The target is a bacterial CatB-related O-acetyltransferase.

Target sequence: MEIGHNVWIGDKVTVLSGVRVGHGAVIGAGTTVTKSVPPFAIVAGSPAREIRYRFSPSVIRQMLDLSWWDWDDERIARNRAFFETSISPTDEIDLMSIVVD

Starting nanobody, numbered sequentially along the chain: QVQLQESGGGLVQPGGSLRLSCAASGFTSDIFAERWYRQAPGEEREFVAFILVNRGPTNYADSVKGRFTISRDNGKNTLYLQMNSLKPEDTAVYFCVAILISGSSSWGQGTQVTVSS

Predicted structure:
Amino acid sequence: MEIGHNVWIGDKVTVLSGVRVGHGAVIGAGTTVTKSVPPFAIVAGSPAREIRYRFSPSVIRQMLDLSWWDWDDERIARNRAFFETSISPTDEIDLMSIVVD
Amino acid sequence: QVQLQESGGGLVQPGGSLRLSCAASGFTSDIFAERWYRQAPGEEREFVAFILVNRGPTNYADSVKGRFTISRDNGKNTLYLQMNSLKPEDTAVYFCVAILISGSSSWGQGTQVTVSS
Repeated sequence: MEIGHNVWIGDKVTVLSGVRVGHGAVIGAGTTVTKSVPPFAIVAGSPAREIRYRFSPSVIRQMLDLSWWDWDDERIARNRAFFETSISPTDEIDLMSIVVD
Repeated sequence: QVQLQESGGGLVQPGGSLRLSCAASGFTSDIFAERWYRQAPGEEREFVAFILVNRGPTNYADSVKGRFTISRDNGKNTLYLQMNSLKPEDTAVYFCVAILISGSSSWGQGTQVTVSS
């Protein structure tokens, strides 16, 4: 079992061995995870099913390009605004306008 | 490990069409998303198109929207790029990229597209 960064796991979740949970995934309470969960997916149920993604396809693409899970501590610290930004599944924003080099 | 093999590039006249293919092999069940990038000589790589593997939502660069269509045959683990109404500025090496559930990427070697009158 491998769990990525910034993953939210509800109470009473069961994750089978050999399953990978992608970065930024959300697992609803009481979920039984029988297959790997993609990055930024929201899953729930027993057995788990994909409900939706946290972000639009454009934002997901940009998150993957940024790969913030690989950033060093200094880059993370200077990008607090990026991590505090609320992004809905319908927002079409340019993450590079928020991210500080 | 995931290996990608592009094909379908070539020489085409302006206004013509090409269909690029990218066959994936290896641990293909780990592929979460795929995309096309392109790079013209002396230029940085440019995003072209993106697709989420399991649901098919797509995203395109403004420069190709309405002319290019990304698609995937999940049974064959093959990514496609249908390119219509080609222009000289579409001339570039086109790369397919697979994004794994881990967040890591695999890149193809690229296929040349040349649009010339």

Nothing here is measured in the laboratory: all structures are predicted, and each effect is judged from the computed interface.

The first design substitutes P57A in the binder's CDR2, and the modelled interface improves. Proline rests against a target proline, also numbered P57, and alanine keeps that contact. The partner is unchanged, so the gain may come from reduced bulk or from releasing proline's constraint on the backbone. This becomes the working design.

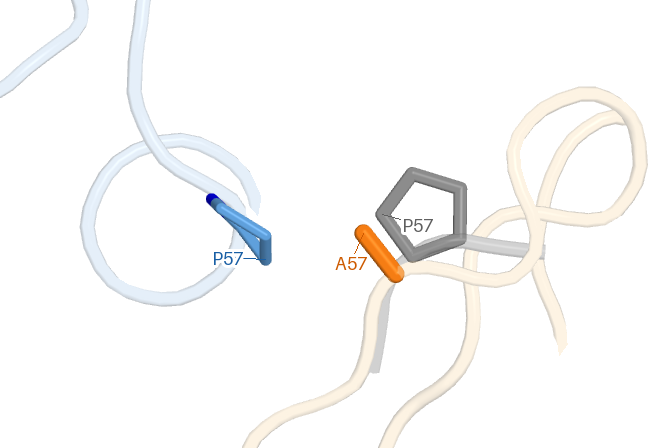
P57A beside target P57, with the old side chain in gray, the new one in orange and the target in blue. Each close-up shows one of several predicted models, with close polar atoms joined by dashes; the description keeps to bonds found in a majority of the models.

N59L, also in CDR2, is predicted to weaken binding. Asparagine lies against target P57 and S58 and hydrogen-bonds to target R61. Leucine reaches the same residues but has no polar group to make that bond, a likely cause of the decline. Binder F50 also loses contact with target P57, and binder I101 with target S36. N59 stays.

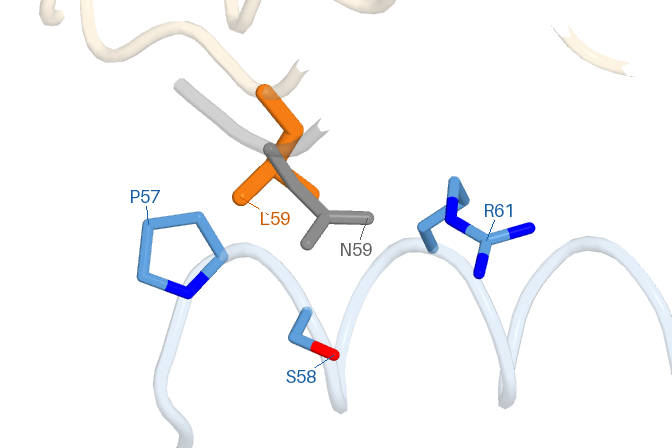
N59L with target P57, S58 and R61.

With F50S in CDR2, predicted affinity decreases sharply. The phenylalanine ring sits against target P57, R61 and L64, along a helix, whereas the serine variant has no reliable docked arrangement. A small polar side chain probably leaves this surface uncovered, and F50 is retained.

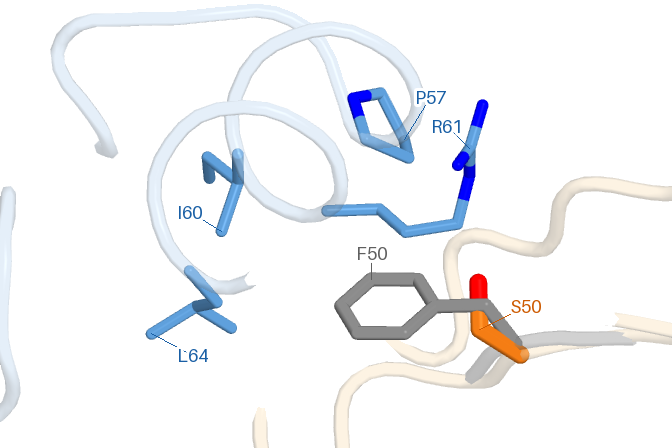
F50S laid onto the earlier design's pose, with target P57, I60, R61 and L64.

The CDR1 substitution F32H is predicted to be severely damaging. Phenylalanine fills a largely nonpolar patch formed by target P38, P39, Y53, I60 and L64. With histidine, the binder cannot be placed with confidence. Its ring is smaller and more polar, and plausibly covers this patch poorly. The substitution is dropped.

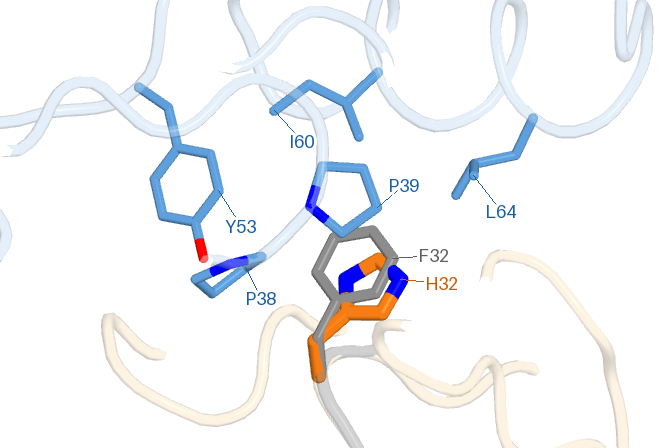
F32H overlaid on the earlier pose, among target P38, P39, Y53, I60 and L64.

R35Y, assigned to CDR1, is predicted to be tolerated, with little net change. Arginine forms a salt bridge with target D65. Tyrosine instead hydrogen-bonds to D65 and to the backbone of target R61, and lies against both, while binder N59 loses touch with target P57. The new interactions appear to offset the lost ones, so a positive charge does not seem essential here. The working design keeps R35.

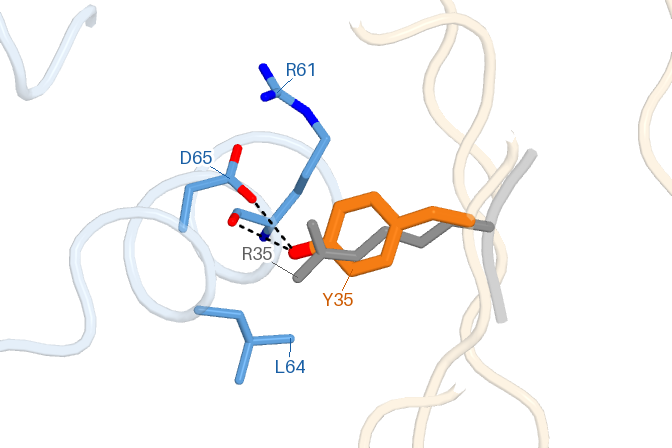
R35Y near target R61, L64 and D65.

R55K in CDR2 leaves predicted affinity about the same. Arginine contacts target E50 and Y53, with a salt bridge to E50 and a hydrogen bond to the backbone of target I51. Lysine remains against E50 and Y53 but makes neither polar interaction, suggesting that those bonds contribute little overall. It is not carried forward.

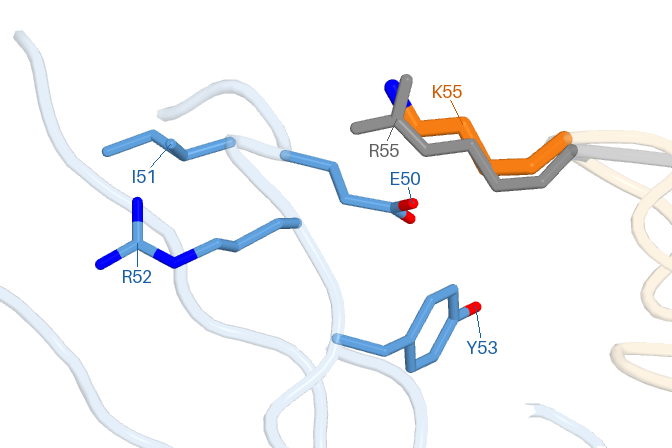
R55K with target E50, I51, R52 and Y53.

The next design carries A57I in CDR2, which is predicted to destabilize the complex greatly. Alanine sits against target P57, but isoleucine yields no dependable binding geometry. Its branched side chain may be too bulky for this close approach, consistent with the earlier gain from shrinking proline. Alanine remains.

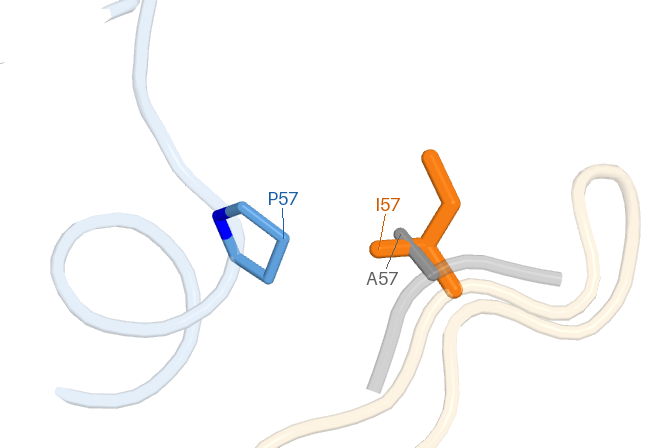
A57I next to target P57.

The modelled interface deteriorates sharply with F50N in CDR2. The ring that covers target P57, R61 and L64 gives way to a short amide, and the binder's placement becomes uncertain. As with serine, the likely problem is replacing a broad nonpolar surface with a smaller polar group. The working design is unchanged.

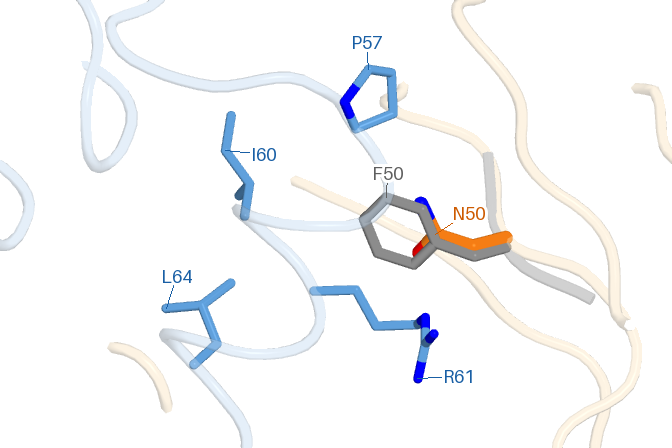
F50N with target P57, I60, R61 and L64.

F50W, at the same CDR2 position, is predicted to weaken binding severely. Tryptophan is aromatic, yet no convincing complex emerges to preserve phenylalanine's contacts with target P57, R61 and L64. The larger ring system may not fit. Together with serine and asparagine, this suggests that the site needs a particular size and shape as well as nonpolar character. F50 stays.

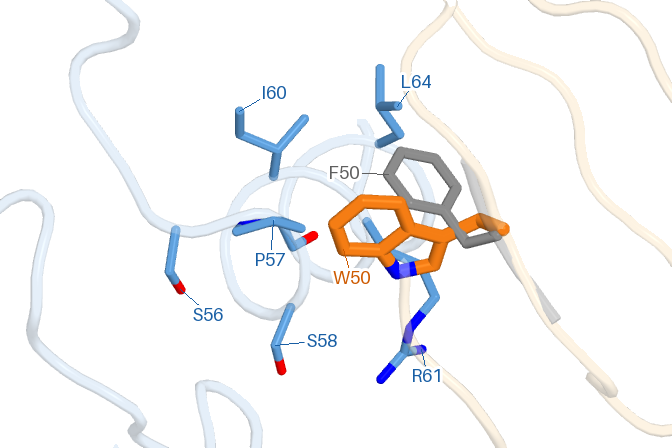
F50W placed on the earlier pose, with target S56, P57, S58, I60, R61 and L64.

L52P in CDR2 brings a large decrease in predicted affinity. Leucine meets target I60 in the working design, while the proline variant has no trustworthy pose. Proline shortens the side chain and removes a backbone hydrogen-bond donor, so it could both lose the nonpolar contact and distort CDR2. It is discarded.

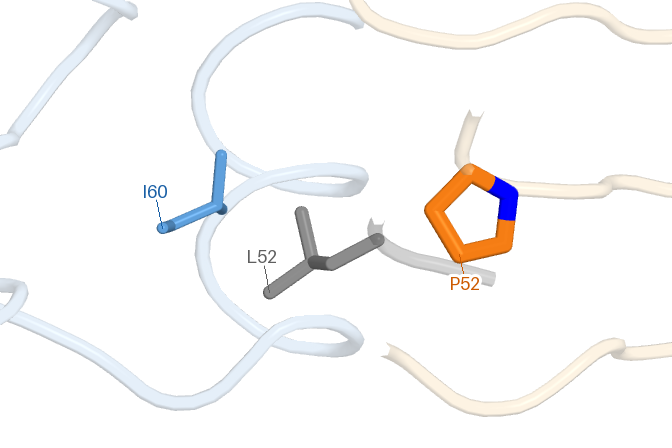
L52P beside target I60.

A57G in CDR2 is predicted to stabilize the complex. Alanine contacts target P57, and glycine only grazes it, but binder L52 now reaches that proline. Removing the side chain may let CDR2 settle more closely against the helix. This fits the whole series, in which glycine outperforms alanine, alanine outperforms proline, and isoleucine fares badly. The G57 variant becomes the working design.

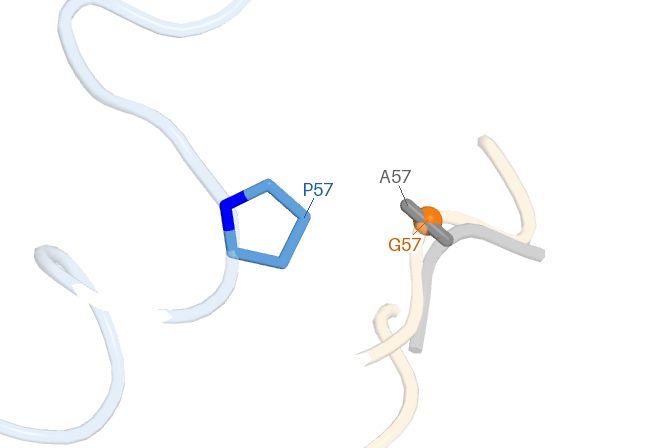
A57G next to target P57.

For F32L in CDR1, the modelled interface deteriorates greatly. Phenylalanine spans target P38, P39, Y53, I60 and L64, and with leucine no position for the binder is well supported. Leucine is nonpolar and histidine aromatic, yet neither suffices, so the patch probably needs a broad, flat and nonpolar ring. F32 is kept.

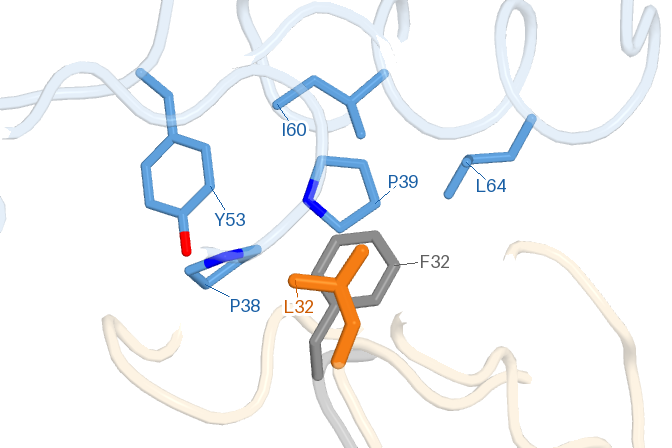
F32L among target P38, P39, Y53, I60 and L64.

L52Y in CDR2 is predicted to be highly damaging. Leucine now nestles against target Y53, P57 and I60, whereas tyrosine leaves the docking unresolved. Its longer, rigid side chain may crowd this space. With proline also unfavorable, leucine's reach and shape seem well matched to the site, and it stays.

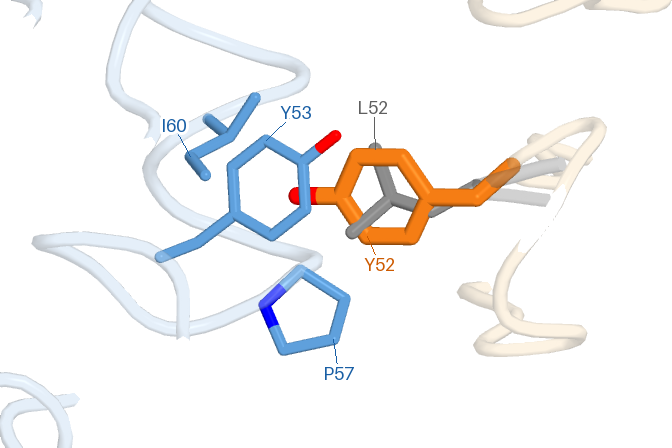
L52Y with target Y53, P57 and I60.

F50W is tried in CDR2 again, now alongside G57, and predicted affinity decreases steeply. Phenylalanine still covers target P57, R61 and L64, and tryptophan again gives no reliable arrangement. Any freedom gained at binder position 57 apparently does not accommodate the larger ring. The working design retains F50.

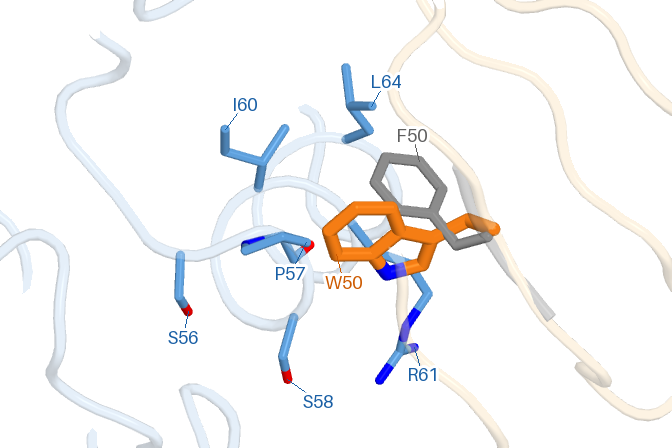
F50W superimposed on the earlier pose, with target S56, P57, S58, I60, R61 and L64.

The CDR3 substitution G103V is predicted to strengthen binding. Glycine has no persistent contact with the target, while valine lies against the rings of target H23 and W69. This added nonpolar contact probably outweighs the accompanying loss of a hydrogen bond from binder R55 to the backbone of target E50. V103 joins G57 in the working design.

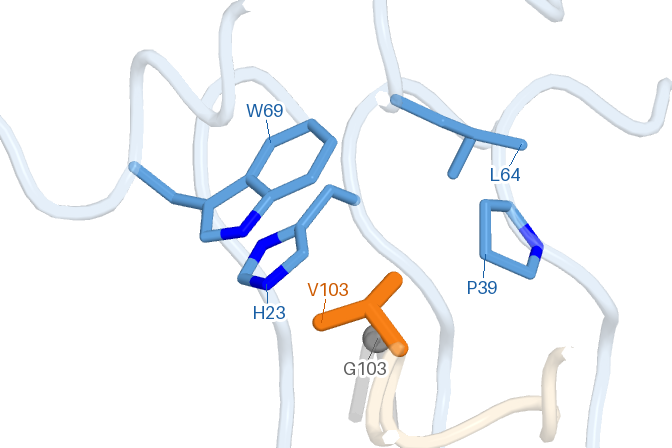
G103V with target H23, P39, L64 and W69.

S102R, next door in CDR3, is predicted to destabilize the complex severely. Serine sits against target R20, and the arginine variant cannot be docked with confidence. Bringing a long, positively charged side chain up to another arginine could cause repulsion, crowding or both. Serine is retained.

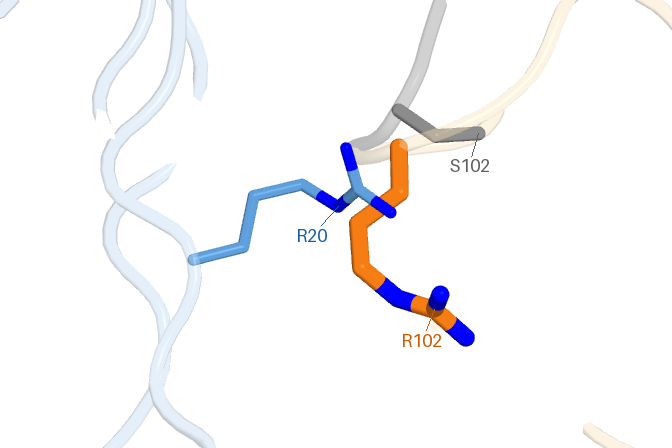
S102R laid onto the earlier pose, beside target R20.

With D30Y in CDR1, predicted affinity decreases greatly. Aspartate makes no lasting contact with the target, yet the tyrosine variant has no dependable pose. The contacts do not explain this result, though an indirect effect on the loop carrying binder F32 is possible. D30 stays.

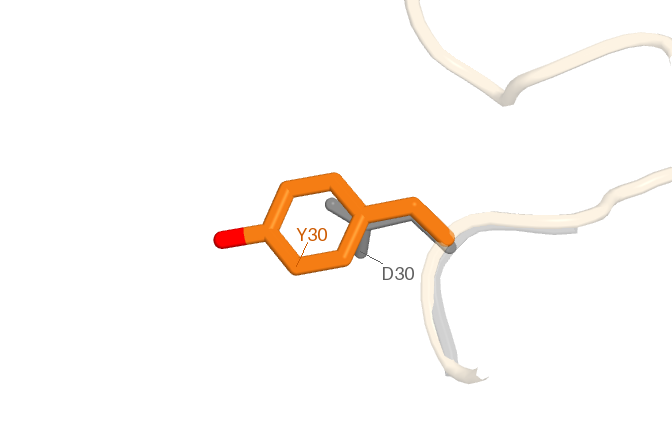
D30Y overlaid on the earlier pose, with no target residue close enough to be drawn.

V103L in CDR3 is predicted to weaken binding. Leucine keeps valine's contacts with target H23 and W69 and also reaches target P39, so lost contacts are not the explanation. Valine's compact shape may fit better, or its branching near the backbone may steady the loop more than leucine or glycine can. V103 is kept.

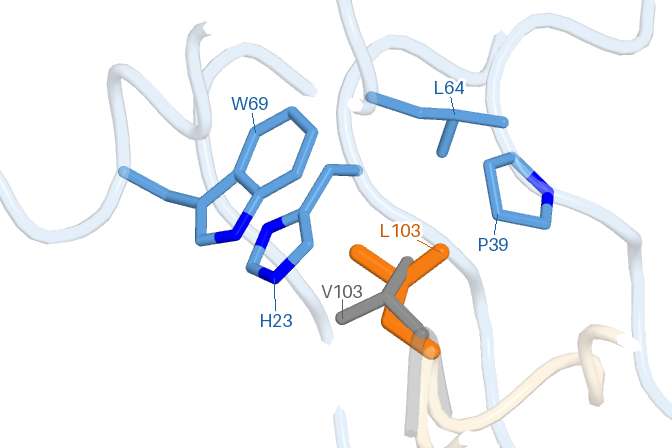
V103L with target H23, P39, L64 and W69.

The best design overall carries P57G, reached by way of alanine, and G103V. Its modelled interface is greatly improved over the start, although the prediction is only moderately confident.

Final sequence: QVQLQESGGGLVQPGGSLRLSCAASGFTSDIFAERWYRQAPGEEREFVAFILVNRGGTNYADSVKGRFTISRDNGKNTLYLQMNSLKPEDTAVYFCVAILISVSSSWGQGTQVTVSS

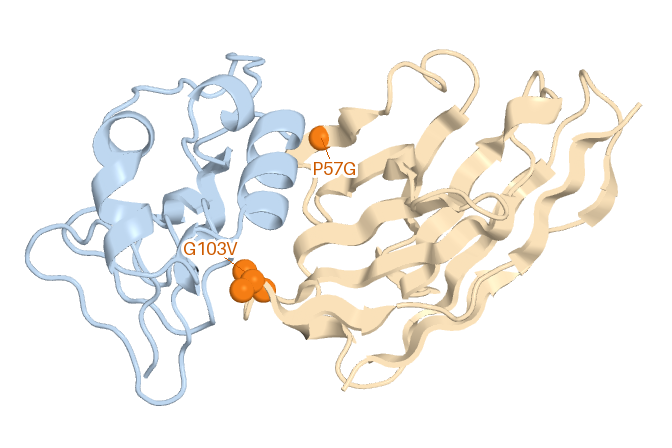
The whole final complex, with the target in pale blue, the binder in pale orange and the side chains that differ from the start as orange spheres.

For this target, the predictions favor a closely fitted nonpolar core. Binder F32 covers target P38, P39, Y53, I60 and L64, binder F50 lies along target P57, I60, R61 and L64, and binder L52 meets target Y53, P57 and I60. Every replacement tried at these positions is strongly unfavorable, including nonpolar and aromatic ones. Beside this core, the preference is for glycine at binder position 57, facing target P57, and for a compact valine at 103, against target H23 and W69.

Among the polar positions, the predictions favor asparagine at binder 59, where it hydrogen-bonds to target R61, and serine at 102, beside target R20. There is more latitude at binder 35, where arginine or tyrosine can engage target D65, and at 55, where arginine and lysine perform alike. They argue against resizing the core residues, adding bulk at 57, putting leucine at 59 or 103, and placing arginine at 102. Tyrosine at binder 30 is also disfavored, a reminder that a position without target contacts is not necessarily free to change.